# A helical minibinder against a UspA domain

The target was a UspA domain-containing protein from the TACK group of archaea.

Target sequence: MKKSLYMNILVPLDGSKYSEKALIHACEMAKNYQSRLILVYVVEKSIPINLLDRKEYLEILRKFGNKVLTKGKETATKRGVDSKIVMKEGNVSSEIIKLAKKEQCNMIIVGSKGLGSAARLFLGSVSNKLANNSTCSILIVK

The starting design was a 64-residue helical minibinder.

Starting sequence: SIIELIRELLDAPDDDPDLRELFKKFYKKLLDSGLSPEEQEEILEVADRFYKFTHEDDEEEEED

Predicted complex (target, then binder):
């Protein structure tokens, strides 16, 4: 087994149960490869045009992202896995792809899009863009 | 305001017994907000994400 091949594994989080499942799988892989996880939350710049105060709304989204990342880091730590948390702002798939290159990640582990009653999942359409546009391995956890 | 309700949803304790009522109040205010249907859907998705993050044990979602 070439453990050095997967030194850095990127795990996008969005606070959903799907991204949490992806994180748990990533923790198991990181144990096997002695990898470090990079946990990323991307604050989308696309916000409703008529929302009253865009700055205040973005701060609320940042606060949520921080809660998601903090919980994710705690999960990794409890499972004995080294992790780094990162928050980005911008287009979700673009920021994830850029971060994977910057951190020299060999794999991105991401949750799948749900088909339930939810109107949209944060990472659903992103999974397709990552599969089509990323230069490293993509693992989609269902 | 709707922003204040969104903040309350985010800041509610994980075991807040009033969270469902807060979400219902948020939903009613969203419908009366004057936002377009597309804008309402986007904001509702955010609020739903906050609610589900706080309530990890939603039976329908947990067992899938």
């Amino acid at each position: 087994m070439k453990k050095s091949l997967y030194m850095n594994i990127l795990v996008p989080l969005d606070g959903s149960k799907y991204s949490e499942k992806a994180l748990i799988h990533a923790c198991e892989m990181a144990k096997n490869y002695q990898s470090r996880l990079i946990l990323v939350y991307v604050v989308e710049k696309s916000i409703p045009i008529n929302l009253l105060d865009r700055k205040e709304y973005l701060e609320i989204l940042r606060k949520f992202g921080n809660k998601v990342l903090t919980k994710g880091k705690e999960t990794a730590t409890k499972r004995g896995v080294d992790s780094k948390i990162v928050m980005k702002e911008g287009n979700v798939s673009s920021e994830i792809i850029k971060l994977a290159k910057k951190e020299q990640c060999n794999m991105i582990i991401v949750g799948s899009k749900g088909l339930g009653s939810a109107a949209r999942l944060f990472l659903g359409s992103v999974s397709n863009k990552l599969a089509n546009n990323s230069t490293c391995s993509i693992l989609i956890v269902k | 305001s709707i922003i204040e309700l969104i903040r309350e949803l985010l800041d509610a304790p994980d075991d807040d017994p009033d969270l469902r009522e807060l979400f219902k109040k948020f939903y009613k205010k969203l419908l009366d907000s004057g936002l377009s249907p597309e804008e309402q859907e986007e904001i509702l998705e955010v609020a739903d994400r906050f609610y589900k993050f706080t309530h990890e044990d939603d039976e329908e979602e947990e067992e899938d």

Binder helices 1 and 3 lay across a target helix. From helix 1, I3, I6, R7 and L10 covered target I60 and its neighbors, while R7 and D11 formed salt bridges with target E56 and K63. From helix 3, V46, R49, F50 and F53 gathered around target L61 and F64. Binder L35, E39, E42 and I43 met the target loop around P48 and N50.

All structures and effects were computed, with no laboratory measurement. Each mutant was compared with the template, meaning the best design up to that point. Replacements always refer to the binder.

## 1. D11P

The D11P mutant was predicted to bind more weakly, and the starting design remained the template. D11, on helix 1, had formed a salt bridge with target K63. Proline has neither a charge nor a backbone amide hydrogen, so it may have both removed the ion pair and disturbed the helix. The mutant could not be placed reliably on the target.

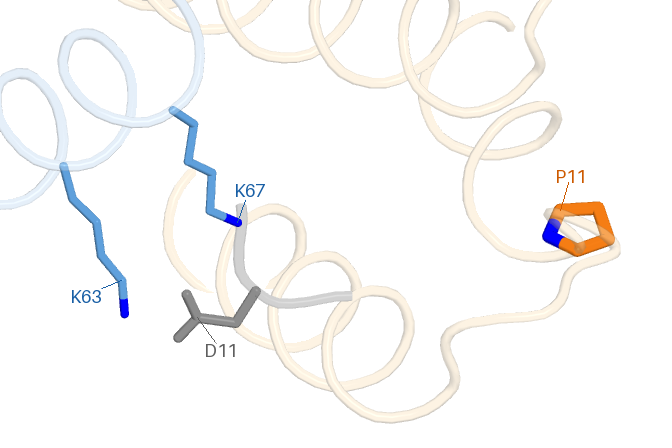
D11P laid onto the earlier design's pose near target K63 and K67, with the old side chain gray, the new one orange and target residues blue. Only one of the repeated predictions is pictured each time, with dashes for its possible hydrogen bonds; a bond that most other predictions lack is treated as absent in the text.

## 2. I3Y

The calculation disfavored I3Y, which was set aside. Near the start of helix 1, I3 had rested against target L51, L52 and E56. A large, rigid ring with a polar tip may have suited this spot less well than an aliphatic side chain, although the mutant's pose was too uncertain to confirm that.

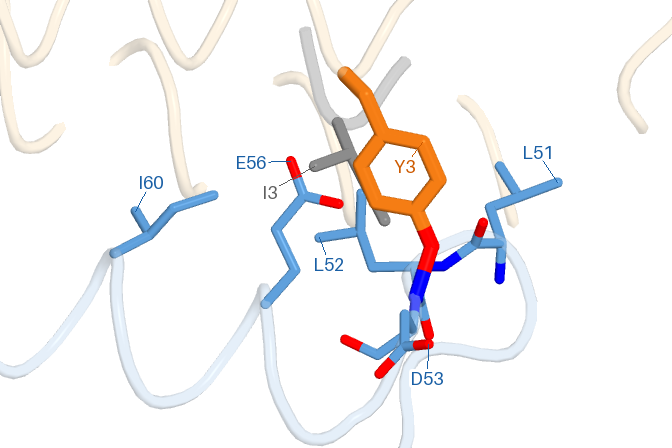
I3Y beside target L51, L52, E56 and I60.

## 3. L10I, F53H and E61Q

Together, L10I, F53H and E61Q were predicted to bind far more weakly, and none was retained. L10 had lain against target I60, K63, F64 and K67, with a backbone hydrogen bond to K67. F53 had touched target G15, F64, K67, V68 and K71, and E61 had paired with target K17.

The mutant, which had no dependable pose, thus reshaped one hydrophobic anchor, made another more polar and removed a charge. Any of these could have been costly.

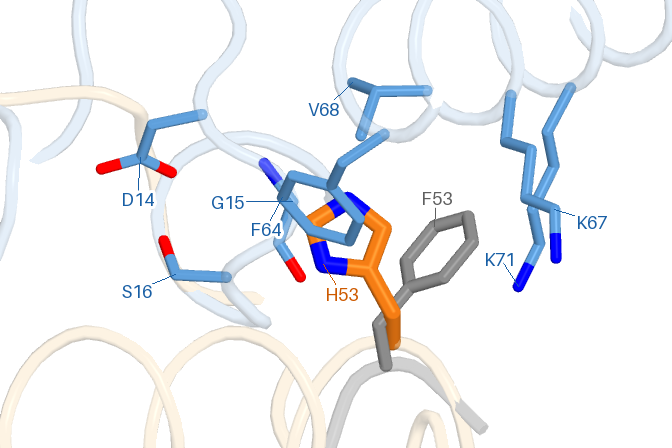
F53H laid onto the earlier design's pose among target G15, F64, K67, V68 and K71.

## 4. I43L

With I43L, the design was predicted to bind more tightly, and this mutant became the template. On helix 3, isoleucine had touched P48 in the target loop, whereas leucine reached Y57 on the target helix. Binder R7 meanwhile stopped packing against target E56. Leucine branches farther from the backbone, which probably helped it present a nonpolar surface to the tyrosine ring.

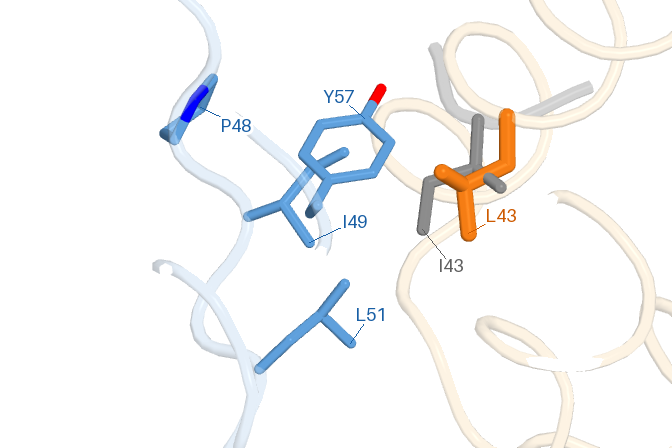
I43L near target P48, I49, L51 and Y57.

## 5. E56R

The E56R replacement was strongly disfavored by the calculation and was not adopted. Binder E56, on helix 3, had formed a salt bridge with target K71 while lying close to the like charge of target E20. Reversing the charge would be expected to exchange that attraction and repulsion. No credible pose emerged, so it remained unclear why the exchange fared so poorly on this template.

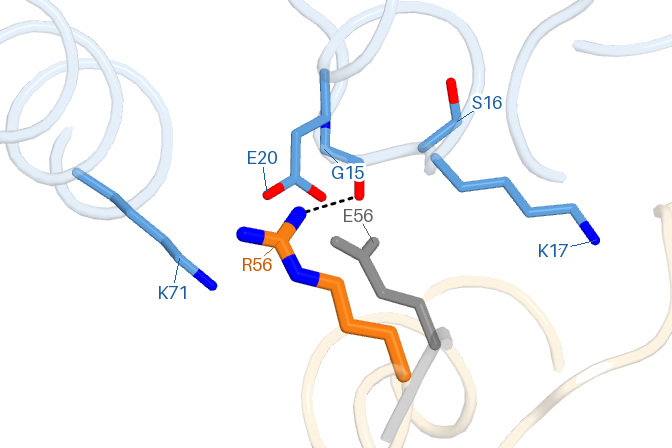
E56R near target G15, K17, E20 and K71.

## 6. I3L

The I3L mutant was predicted to bind much more weakly, leaving the template unchanged. I3 had been in contact with target L51 and Y57. Leucine preserves the size and hydrophobicity of isoleucine and only moves the branch point. With the mutant's position on the target unresolved, the contacts did not explain so large an effect.

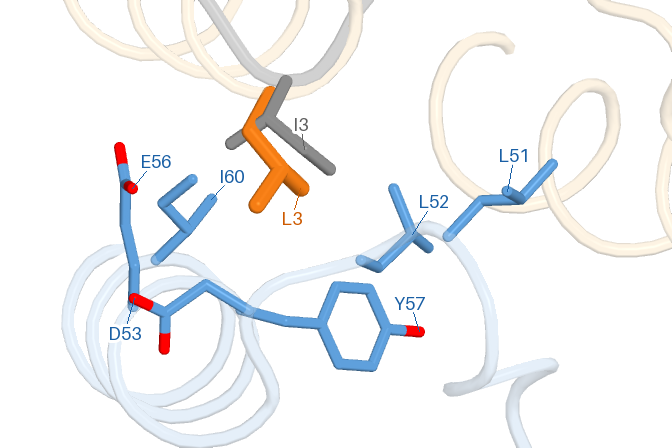
I3L near target L51, L52, Y57 and I60.

## 7. F50I

The calculation favored F50I, which joined I43L in the template. In the middle of helix 3, phenylalanine had touched target I60 and F64, and isoleucine retained only F64. Next to it, binder R49 gained a salt bridge with target D14 and settled against D14 and G15. The more compact hydrophobic side chain may have let the helix seat differently, bringing the arginine within reach of that loop.

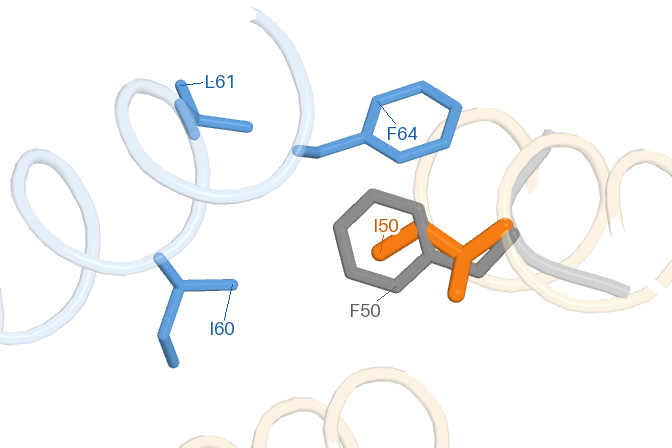
F50I beside target I60, L61 and F64.

## 8. I3L, E45N and V46A

A mutant combining I3L, E45N and V46A was predicted to bind far more weakly and was discarded. In the template, I3 had touched target E56 and Y57, E45 had touched target S117, and V46 had rested on target L61. Alanine might have left a gap over L61, and asparagine tends to weaken helices. The mutant had no trustworthy pose, however, and no single replacement could be blamed.

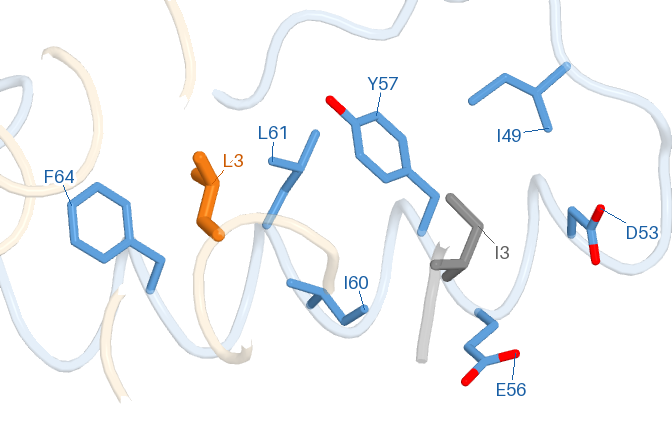
I3L laid onto the earlier design's pose near target E56, Y57 and I60.

## 9. R7E, E39K and V46F

The combination of R7E, E39K and V46F was heavily disfavored, so the template stood. R7 had paired with target E56 and lain across I60, E39 had touched target P48, and V46 had met target L61. Glutamate at position 7 would face a like charge, and phenylalanine at 46 might crowd a space that valine fitted. Both remained conjectures, since the replacements came together and yielded no reliable pose.

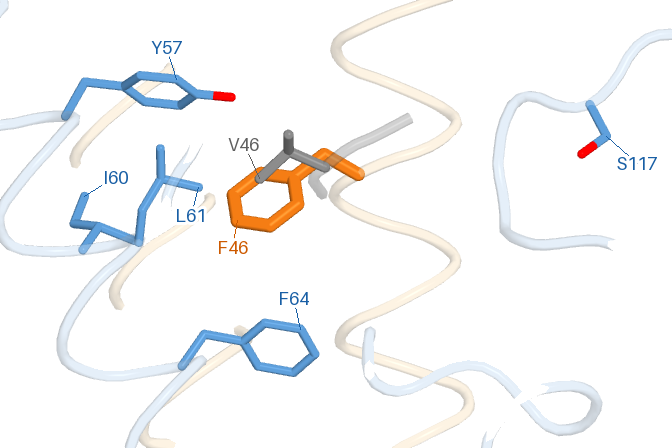
V46F near target Y57, I60, L61 and F64.

## 10. L31A

For L31A the prediction was weaker binding, and leucine was kept. Neither side chain at this helix 2 position made a steady contact with the target. Yet helix 3 lost the packing of E45 on target S117, V46 on target L61 and R49 on target D14. L31 probably supported the binder's own fold, so that trimming it shifted the binding face indirectly.

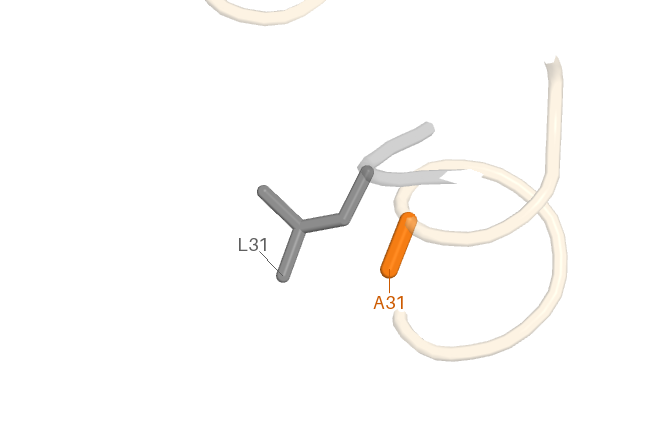
L31A, with no target residue close enough to be drawn.

## 11. I3L

On the template that now carried F50I, I3L left predicted binding about the same and was not adopted. Isoleucine had touched target E56 and Y57, while leucine touched L52, E56 and I60. Binder L35 and L43 gained contacts with target L51 and L52, respectively, but the salt bridge from binder E56 to target K71 disappeared.

These changes may have offset one another. The contrast with mutant 6 suggested that the effect of I3L depended on the rest of the binder.

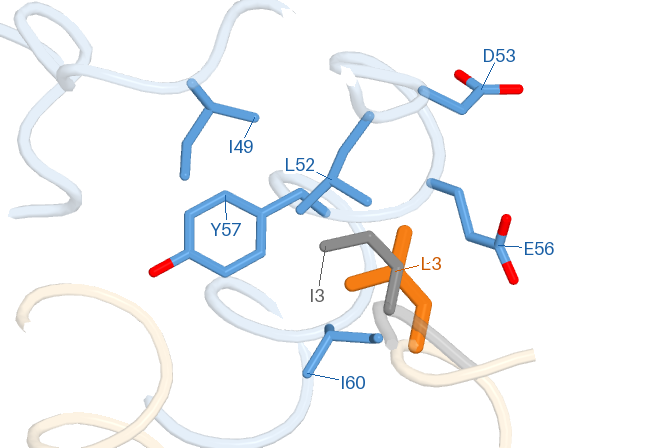
I3L among target L52, E56, Y57 and I60.

## 12. I3L, E42T and E56R

The mutant bearing I3L, E42T and E56R was predicted to bind more tightly, and all three replacements entered the template. Where I3 had met target E56 and Y57, L3 also reached L52, D53 and I60. Position 42 moved from target P48 to I49, a suitable neighbor for the methyl group of threonine. R56 formed a salt bridge with target E20, hydrogen-bonded to the G15 backbone and lay along K17, although it now had the like charge of target K71 nearby.

Binder I2, I6 and L35 gained hydrophobic contacts with target L52, I60 and L51, respectively, while E45 and R49 lost their packing on target S117 and D14. Alone, I3L had been neutral on the same template and E56R strongly disfavored on an earlier one. The gain could therefore be assigned only to the combination.

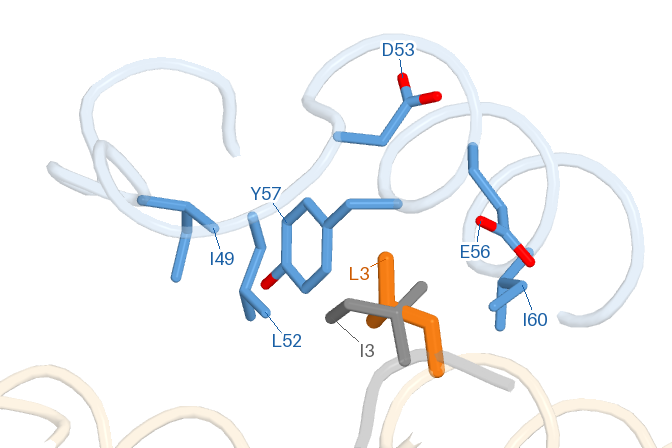
I3L with target I49, L52, D53, E56, Y57 and I60.

## 13. I50T

Predicted binding was far weaker with I50T, which was dropped. I50 had rested firmly on target F64, but threonine only grazed it. Binder R7 and L10 also lost their packing on target I60 and K67, respectively. Threonine branches like isoleucine but is shorter and polar, so it probably underfilled this hydrophobic site and loosened the neighboring helix.

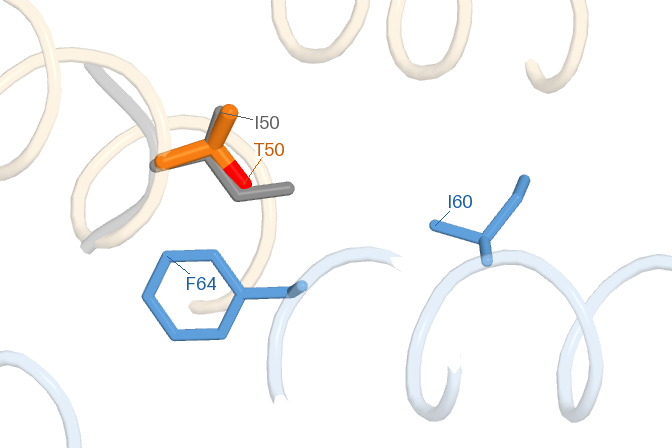
I50T beside target I60 and F64.

## 14. I50L

The calculation strongly disfavored I50L, and isoleucine stayed. Leucine offered the same nonpolar volume for the contact with target F64, yet the mutant could not be positioned with confidence. Taken with the phenylalanine and threonine results, this suggested that position 50 depended on shape as well as hydrophobicity.

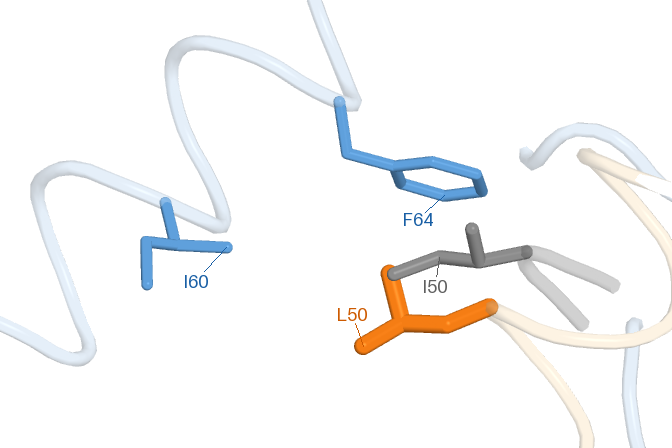
I50L beside target I60 and F64.

## 15. E39T, L43G and R56Y

With E39T, L43G and R56Y, the design was predicted to bind much more weakly, and the template was retained. E39 had touched target I49 and hydrogen-bonded to the N50 backbone. L43 had nestled against target I49, L52 and Y57, and R56 had engaged target G15, K17 and E20.

Threonine has a shorter reach than glutamate, glycine removes the side chain and destabilizes helices, and tyrosine cannot supply arginine's positive charge. No dependable pose resulted, and the separate effects were unknown.

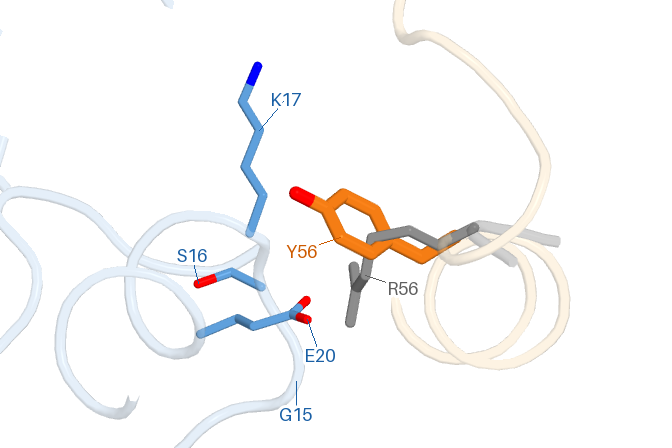
R56Y near target G15, S16, K17 and E20.

## 16. E4R, L5E and D58I

The calculation made little distinction between the E4R, L5E, D58I mutant and the template, which was kept. On helix 1, position 4 only brushed target E56, whether as glutamate or arginine. Positions 5 and 58 had no steady target contact before or after. Their peripheral location probably explained why such large chemical changes were tolerated together.

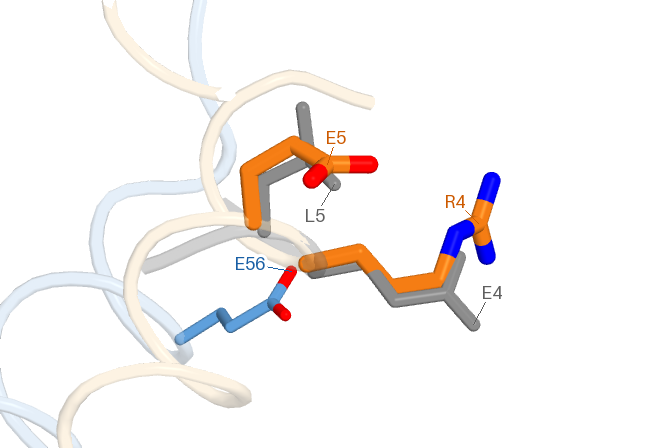
E4R and L5E, shown with target E56.

## The resulting design

The best design was mutant 12, which differed from the start by I3L, E42T, I43L, F50I and E56R. It was predicted to bind far more tightly than the starting design, and its interface was modelled with confidence.

Final sequence: SILELIRELLDAPDDDPDLRELFKKFYKKLLDSGLSPEEQETLLEVADRIYKFTHRDDEEEEED

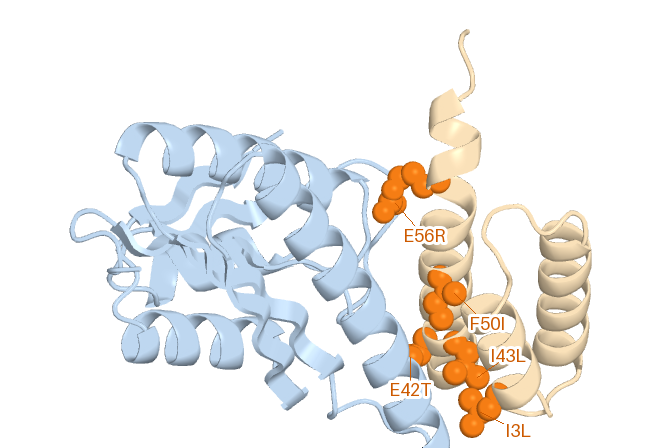
The whole final complex, with the target pale blue, the binder pale orange and side chains that differ from the start as orange spheres.

## What the predictions favored against this target

The predictions favored a hydrophobic face covering target Y57, I60, L61 and F64 and extending to I49 and L52 in the adjoining loop. Binder L3, I6, L10, L43, V46, I50 and F53 supplied it. Single replacements supported leucine at 43, isoleucine at 50 and an aliphatic residue over tyrosine at 3. The case for L10, V46 and F53 rested on their contacts and on combined replacements.

Around this face, the favored design matched the target's charges: binder R7 with target E56 and E59, D11 with K63, R49 with D14, and R56 with E20. Binder E39 hydrogen-bonded to the target's N50 backbone. L3 and R56 were favored only together with T42, on a template already carrying L43 and I50.

The calculations argued against proline at 11, a polar or differently shaped residue at 50, and trimming L31 behind the interface. They also cautioned against treating leucine and isoleucine as interchangeable, since predicted binding often turned on that small difference in shape.